Substitutions in a nanobody against a Flavobacteriaceae SMI1/KNR4 family (SUKH-1) protein

Target, the SMI1/KNR4 family protein: MIKYEYLKEFEGNSGITSEKLSFLKLPERLPEDYIELLKQFNGGEGEVGEEYLVLHKADELIEINKDIEIAKFDKNIFVIGSNGGGEFVAIDFRNEKPIYILIPFIFEYDAIIELGSNIDELFERIYTVGFFE

Starting binder, a 121-residue nanobody: QVQLVESGGGLVQAGGSLRLSCAASGYTSNLFGMGWFRQAPGKEREGVAAMNLRNDRPLYADSVKGRFTISRDKGKNTVYLQMDSLKPEDTATYYCAASSNPRTRALWDHWGQGTQVTVSS

In silico complex, binder last:
């Protein structure tokens, strides 16, 4: 459960219904905690600690990933948001357990920063230490 | 509503330097990032450098690391690209871009007209 303190300045959209989510044909490998987050907040944006966080709406995800051509770089990385300043928040499926990461818009493996293994860790990391520590 | 004006392009010998400027005007209070892209004839446009305007953190393409430096003038919403040790491969039209609405699908939603950089051997 994301602590309320982490969300005080984050403007979440109304959650998506399970019915609407099923029509979007999102990758089945998306982690359950992220799917549950979409049902709580269908994307949103705002301050999380000292950082600005954007999470995209579920119905934008396929086109965003297509438009930025992330699959040309690595088909096992799926973008779910950004910080607005040139880095994407993504889910990294290269290992058995998915990891939430930050990756710059100029894609490079050496520039990837691991953010957490679940949504709770993601928000805690951003809130307490930010993207880059 | 946001206008970007590039300057500083020109012709320079290999090994030389140029400094590009991009001035942002209009409704600039909510810019999240500014950066530089380039496009050579017959090639796809590529990212060169960018700056997160909330924390001044720079990003660089591998091909320019150590040679190019992005910086900003906080008082004027102007970013600069210092280009040192220029190579003929750096010849391109350089575009300034800005991010003002991070919700959009196109991360960079404002673009300048471009400035030509030509590096002769």
């Amino acid at each position: 459960m994301i602590k309320y303190e982490y969300l005080k300045e984050f403007e979440g959209n109304s959650g998506i219904t399970s019915e609407k989510l099923s029509f979007l044909k999102l990758p089945e490998r998306l982690p359950e905690d992220y799917i549950e987050l979409l049902k709580q907040f269908n994307g949103g944006e705002g301050e999380v600690g000292e950082e600005y966080l954007v999470l995209h709406k579920a119905d934008e995800l396929i086109e965003i990933n297509k438009d930025i051509e992330i699959a040309k770089f690595d088909k096992n990385i799926f973008v779910i948001g950004s910080n607005g300043g040139g880095e994407f928040v993504a889910i990294d499926f290269r290992n058995e357990k998915p990891i939430y990461i930050l990756i710059p818009f100029i894609f490079e493996y050496d520039a990837i920063i691991e953010l957490g293994s679940n949504i709770d860790e993601l928000f805690e990391r951003i809130y307490t230490v930010g993207f880059f520590e | 509503q946001v206008q970007l004006v590039e300057s500083g392009g020109g012709l320079v010998q290999a090994g030389g330097s140029l400094r590009l400027s991009c001035a942002a005007s209009g409704y600039t209070s909510n810019l999240f990032g500014m950066g530089w892209f380039r496009q050579a004839p017959g090639k796809e446009r590529e990212g060169v450098a960018a700056m997160n305007l909330r924390n001044d953190r720079p990003l660089y393409a591998d091909s320019v690391k150590g040679r190019f430096t992005i910086s900003r003038d906080k008082g004027k919403n102007t970013v600069y690209l210092q280009m040192d040790s220029l190579k003929p491969e750096d010849t391109a039209t350089y575009y300034c871009a800005a991010s003002s609405n991070p919700r959009t699908r196109a991360l960079w939603d404002h673009w300048g007209q471009g400035t030509q950089v030509t590096v002769s051997s």

Numbering runs sequentially along each chain rather than by an antibody scheme. The site centered on the target's G84, G85 and G86 loop, with Y52, V54, F88 and F105 offering hydrophobic surface and acidic residues such as E45, E87 and E108 nearby. All structures and binding outcomes here were computed, and none was measured. Each mutant was compared with the parent sequence, meaning the best design up to that point.

1. G33I added a branched side chain in CDR1, where the glycine had only grazed target G84 and G85. Binding was predicted to deteriorate sharply. The isoleucine met G85, but binder S99 and P102 lost their contacts with target G84, and binder L107 left target F88. The added bulk probably pushed CDR3 off the site.

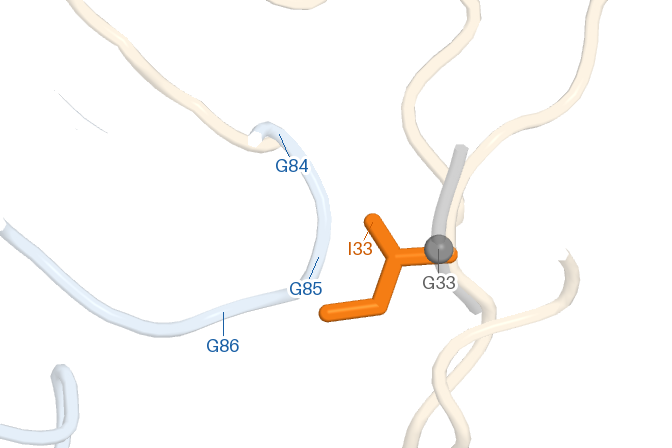
G33I beside target G84, G85 and G86, with the old side chain in gray, the new one in orange and target residues in blue. Each close-up shows one of several predicted models, with close polar atoms joined by dashes; only those that persist from model to model count as bonds in the text.

2. S99I replaced a CDR3 serine that hydrogen-bonded to the backbone of target G84. The mutant was predicted to bind more readily and became the parent sequence. The isoleucine lay against G84 and G85. Glycines leave their backbone exposed, and covering it with a nonpolar group was apparently worth more than the hydrogen bond.

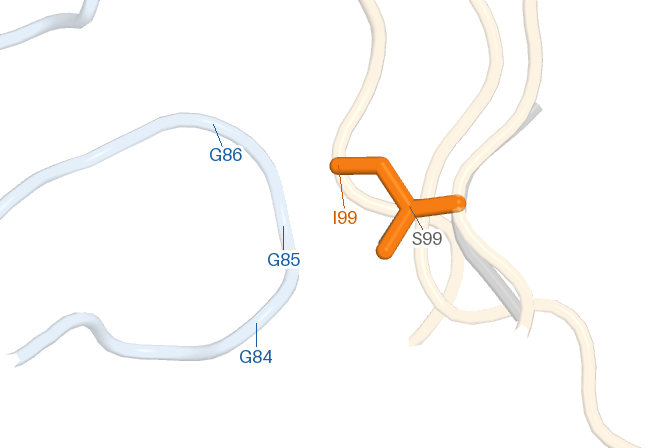
S99I with target G84, G85 and G86.

3. N52D put a charge on a CDR2 residue that rested against target G85. The substitution was predicted to disfavor binding and was dropped. The aspartate kept that contact but sat near target E87, so repulsion may have contributed. Binder I99 also lost target G84, and binder R105 lost its salt bridge to target D67.

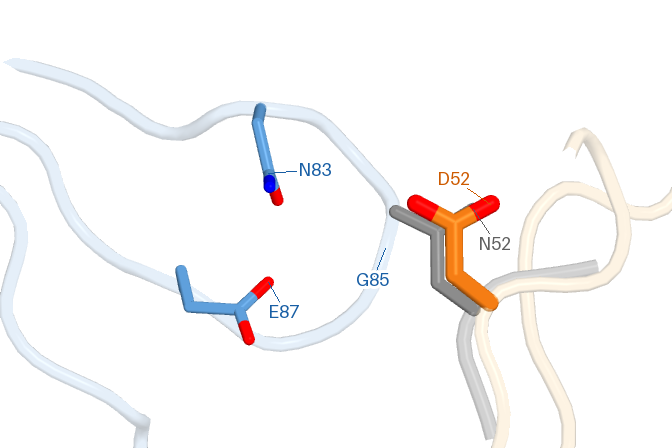
N52D with target N83, G85 and E87.

4. N52D/R103A paired the same substitution beside target G85 with removal of a CDR3 arginine salt-bridged to target E45. Predicted binding improved, and both substitutions entered the parent sequence. A103 made only glancing contacts, binder P102 gained target Y52, and D52 no longer sat close to target E87. Since N52D alone had fared worse, R103A made the difference, perhaps by letting CDR3 settle differently.

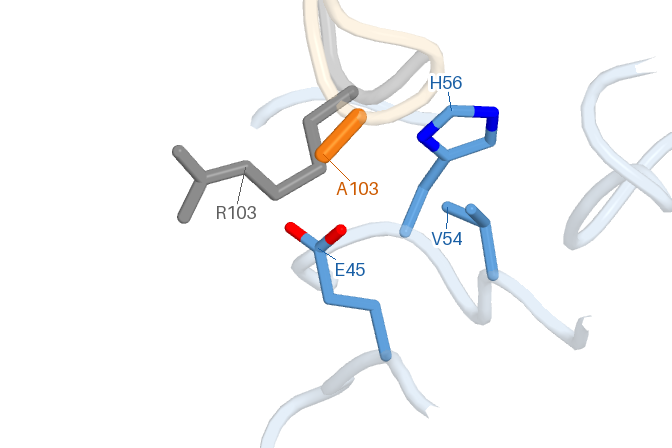
R103A with target E45, V54 and H56.

5. D52N/R54H/I99L/T104V altered both CDR2 and CDR3. Binder D52 and I99 had touched target G85, R54 had lain against target Y52 and paired with target E47, and T104 had brushed target H56. The mutant was predicted to bind far less readily and could not be placed reliably on the target. Losing the arginine's salt bridge may have mattered, but no one substitution could be blamed.

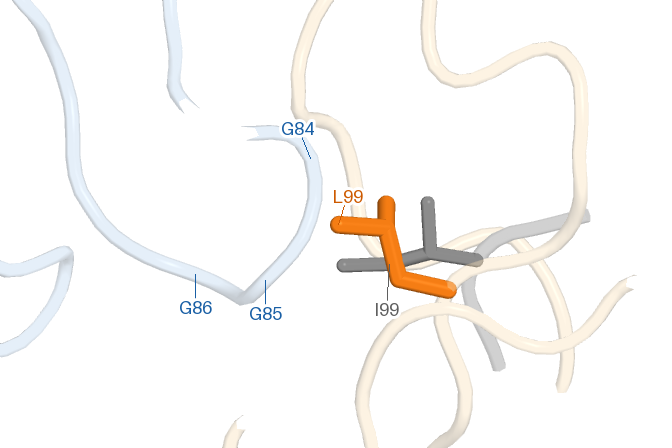
I99L with target G84, G85 and G86.

6. F32V shrank a CDR1 aromatic that lay against target Y52 and G84. In the model this strongly disfavored binding, and no dependable bound arrangement emerged. Valine probably lacked the reach and flat face needed to span the tyrosine ring and the glycine backbone.

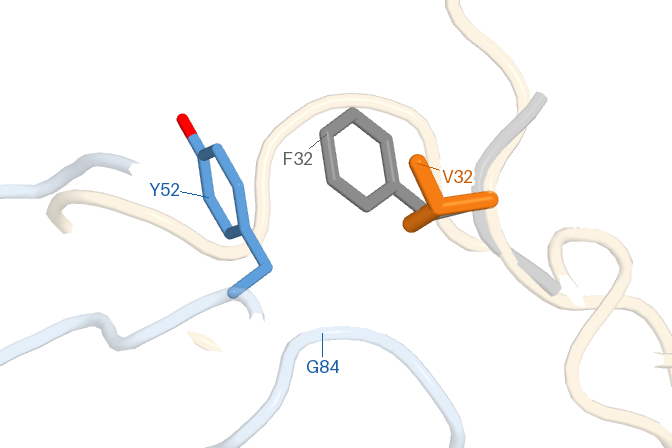
F32V, laid onto the earlier design's pose, with target Y52 and G84.

7. F32W/G33A/R105P/W108F changed CDR1 and CDR3 together. Binder F32 had contacted target Y52 and G84, G33 had grazed G84, R105 had lain along target E63 and I64, and W108 had rested on target F105. Computed binding improved, and all four substitutions were carried forward. W32 and F108 kept their predecessors' partners, A33 reached target G85, and P105 retained target I64. Binder P102 gained a backbone hydrogen bond to target S82, and binder L107 gained target G86. A closer fit around the glycine loop seemed plausible, though the credit belonged to the set.

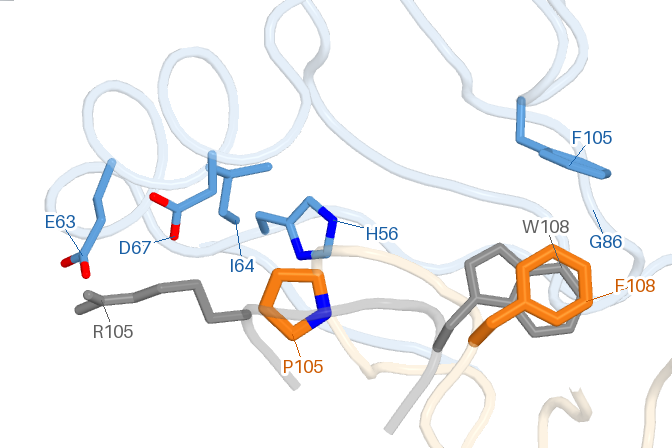
R105P and W108F with target H56, E63, I64, D67, G86 and F105.

8. W32R/M34Y/D52N/A103E replaced the tryptophan on target Y52 and G84, a methionine with no steady target contact, the aspartate on target G85, and the alanine skimming target E45. The mutant was expected to bind much less readily. R32 kept target Y52 but lost G84, E103 brought like charge up to target E45, and binder P102 lost its hydrogen bond to target S82. Any of these could have contributed, and renewed polar contacts from binder R54 did not compensate.

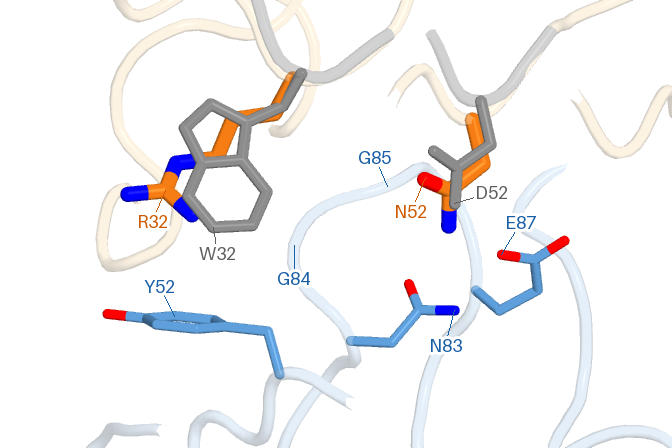
W32R and D52N with target Y52, N83, G84, G85 and E87.

9. L107F enlarged a CDR3 leucine seated against target G86 and F88. The substitution was predicted to disfavor binding. The ring kept both partners and also reached target S82 and F105, while binder P102 shifted toward target V54 and G84, giving up target Y52 and the S82 hydrogen bond. The broader contact apparently came at the expense of the neighboring proline's fit.

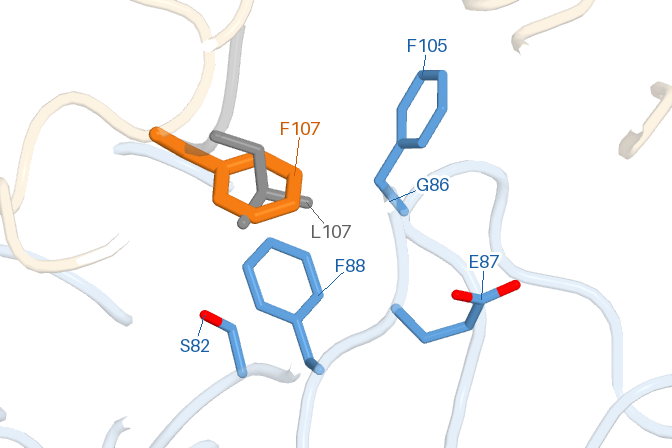
L107F with target S82, G86, E87, F88 and F105.

10. D52E/R54L/L59D/I99T involved binder D52 on target G85, R54 at the edge of target Y52, L59 against target P104, F105 and I106, and I99, by now only skimming the glycine loop. Predicted binding deteriorated greatly, with no trustworthy placement on the target. A carboxylate at position 59 would suit its hydrophobic surroundings poorly, although that substitution was never tested alone.

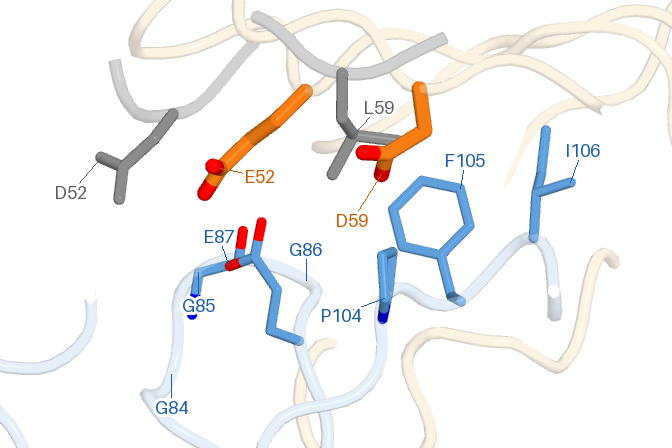
L59D and D52E with target G84, G85, G86, E87, P104, F105 and I106.

11. A103K restored a positive charge where the alanine had lightly touched target E45, V54 and H56. The mutant was predicted to bind about as before, and the parent sequence was kept. The lysine lay against E45 and V54 and formed a salt bridge with E45. That pairing may only have repaid the cost of desolvating and ordering the side chain. The result also suggested that charge alone had not been the earlier arginine's drawback.

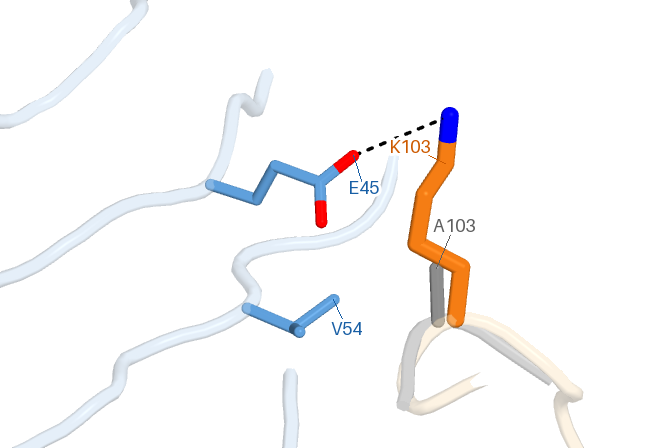
A103K with target E45 and V54.

12. A33L/P105R enlarged the alanine on target G85 and reverted the proline on target I64. Together they disfavored binding in the model. L33 reached target G86 as well, and R105 formed salt bridges with target E63 and D67, but binder P102 left target Y52 and binder L107 left G86. Crowding at position 33 would fit the G33I result, though loss of the proline's rigidity could also have counted.

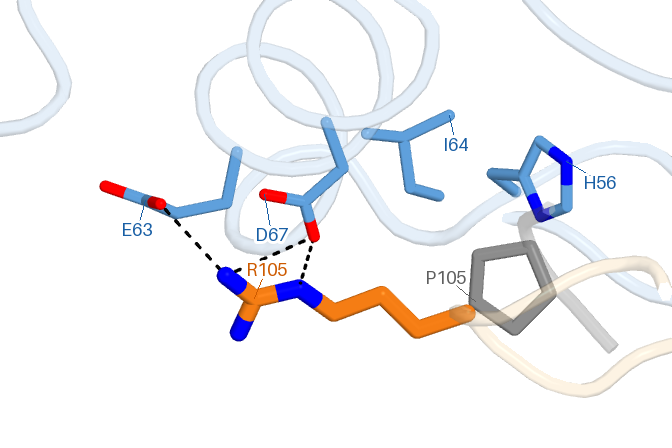
P105R with target H56, E63, I64 and D67.

13. A50R lengthened a CDR2 residue that touched target F105. Predicted binding held roughly steady, so the parent sequence stayed. The arginine kept F105, hydrogen-bonded to the backbone of target G85 and paired with target E87. Those gains were probably offset, since binder D52 moved off G85 and close to E87, and binder P102 lost its hydrogen bond to target S82.

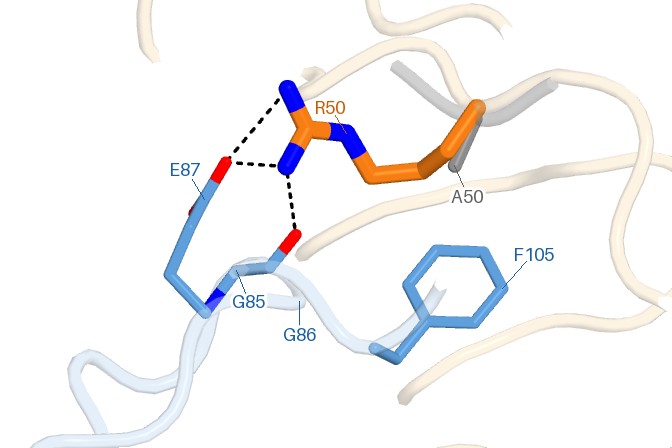
A50R with target G85, G86, E87 and F105.

14. D52N/F108L neutralized the aspartate on target G85 and removed the aromatic ring resting on target F105. The mutant was predicted to bind far less readily. N52 gained a hydrogen bond to the G85 backbone and L108 still touched F105, but binder L59 lost F105 and binder A61 lost target I106. As asparagine had been acceptable earlier, a loosening of this hydrophobic patch by the leucine seemed the likelier cause, though it was not isolated.

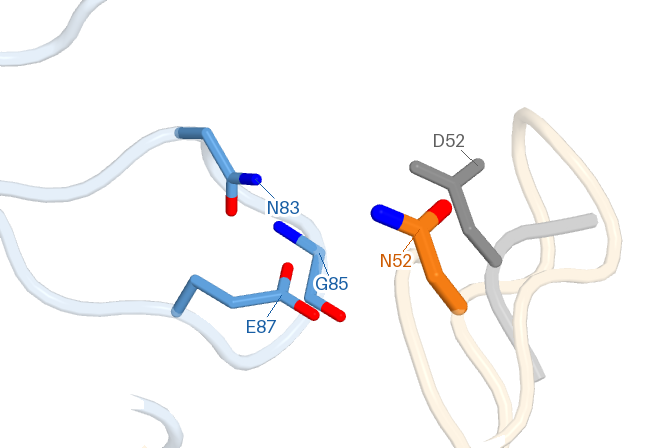
D52N with target N83, G85 and E87.

15. P102M replaced the CDR3 proline that lay against target Y52 and hydrogen-bonded through its backbone to target S82. The substitution was predicted to disfavor binding strongly. The methionine touched target V54 and G84 instead, and binder L107 lost target G86. The proline's ring had probably held the loop in a shape that a flexible side chain could not maintain.

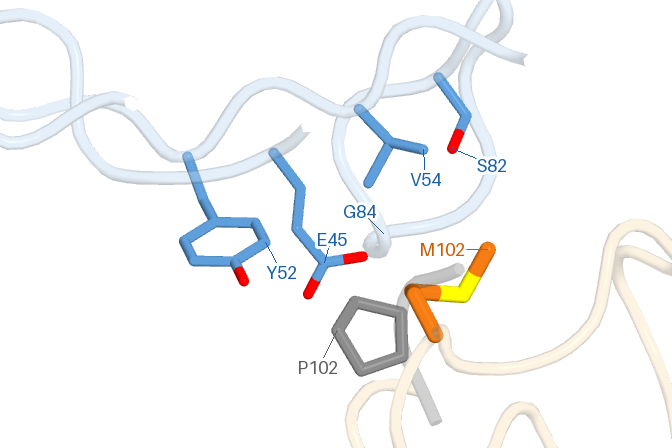
P102M with target E45, Y52, V54, S82 and G84.

16. A50L/R57F/P102R/L107F changed binder A50 on target F105, R57 on target F132, P102 on target Y52 and S82, and L107 on target G86 and F88. Computed binding deteriorated sharply, and the model found no convincing complex. This agreed with the separate losses from L107F and from replacing the proline, but said little about the other two substitutions.

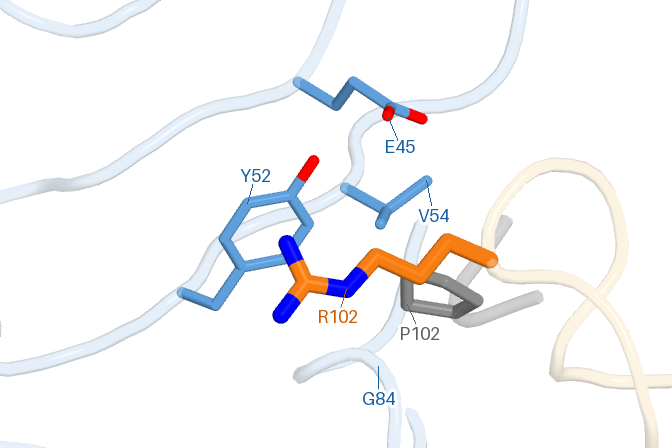
P102R with target E45, Y52, V54 and G84.

The best design was mutant 7, which carried F32W/G33A/N52D/S99I/R103A/R105P/W108F relative to the start. It was predicted to bind far better than the starting nanobody, with a confidently modelled interface.

Final binder: QVQLVESGGGLVQAGGSLRLSCAASGYTSNLWAMGWFRQAPGKEREGVAAMDLRNDRPLYADSVKGRFTISRDKGKNTVYLQMDSLKPEDTATYYCAAISNPATPALFDHWGQGTQVTVSS

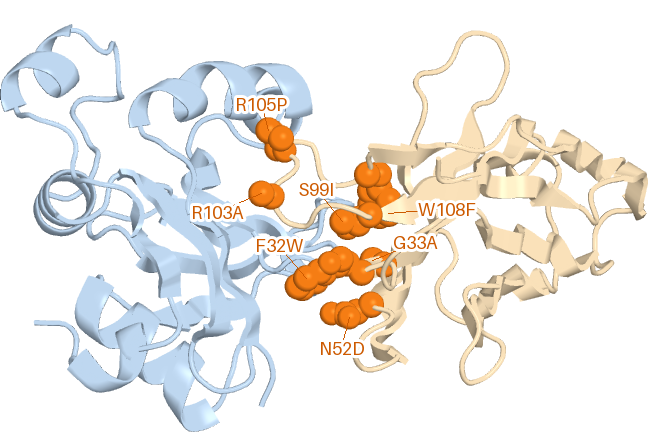
The whole final complex, with the target in pale blue, the binder in pale orange and side chains that differ from the start as orange spheres.

The predictions favored a close, largely nonpolar fit around the target's glycine loop. That meant an aromatic at binder position 32 against target Y52 and G84, a small residue at 33, and isoleucine over serine at 99. In CDR3 they favored proline at 102 against target Y52 and S82, and leucine at 107 against target G86 and F88. Target F105 and its neighbors were covered by binder F37, A50, L59, A61 and F108, a patch that looked best kept hydrophobic, with an aromatic at 108. Binder P105 on target I64 and D52 on target G85 were favored only in combination with other substitutions.

The predictions argued against bulk at binder positions 33 and 107, shrinking the aromatic at 32, and replacing P102. Acidic residues at 59 and 103 were also suspect, though tested only alongside other changes. Despite the target's many acidic residues, added salt bridges to its E45, E63, D67 or E87 brought no net predicted gain, and preserving the fit of CDR3 appeared to matter more.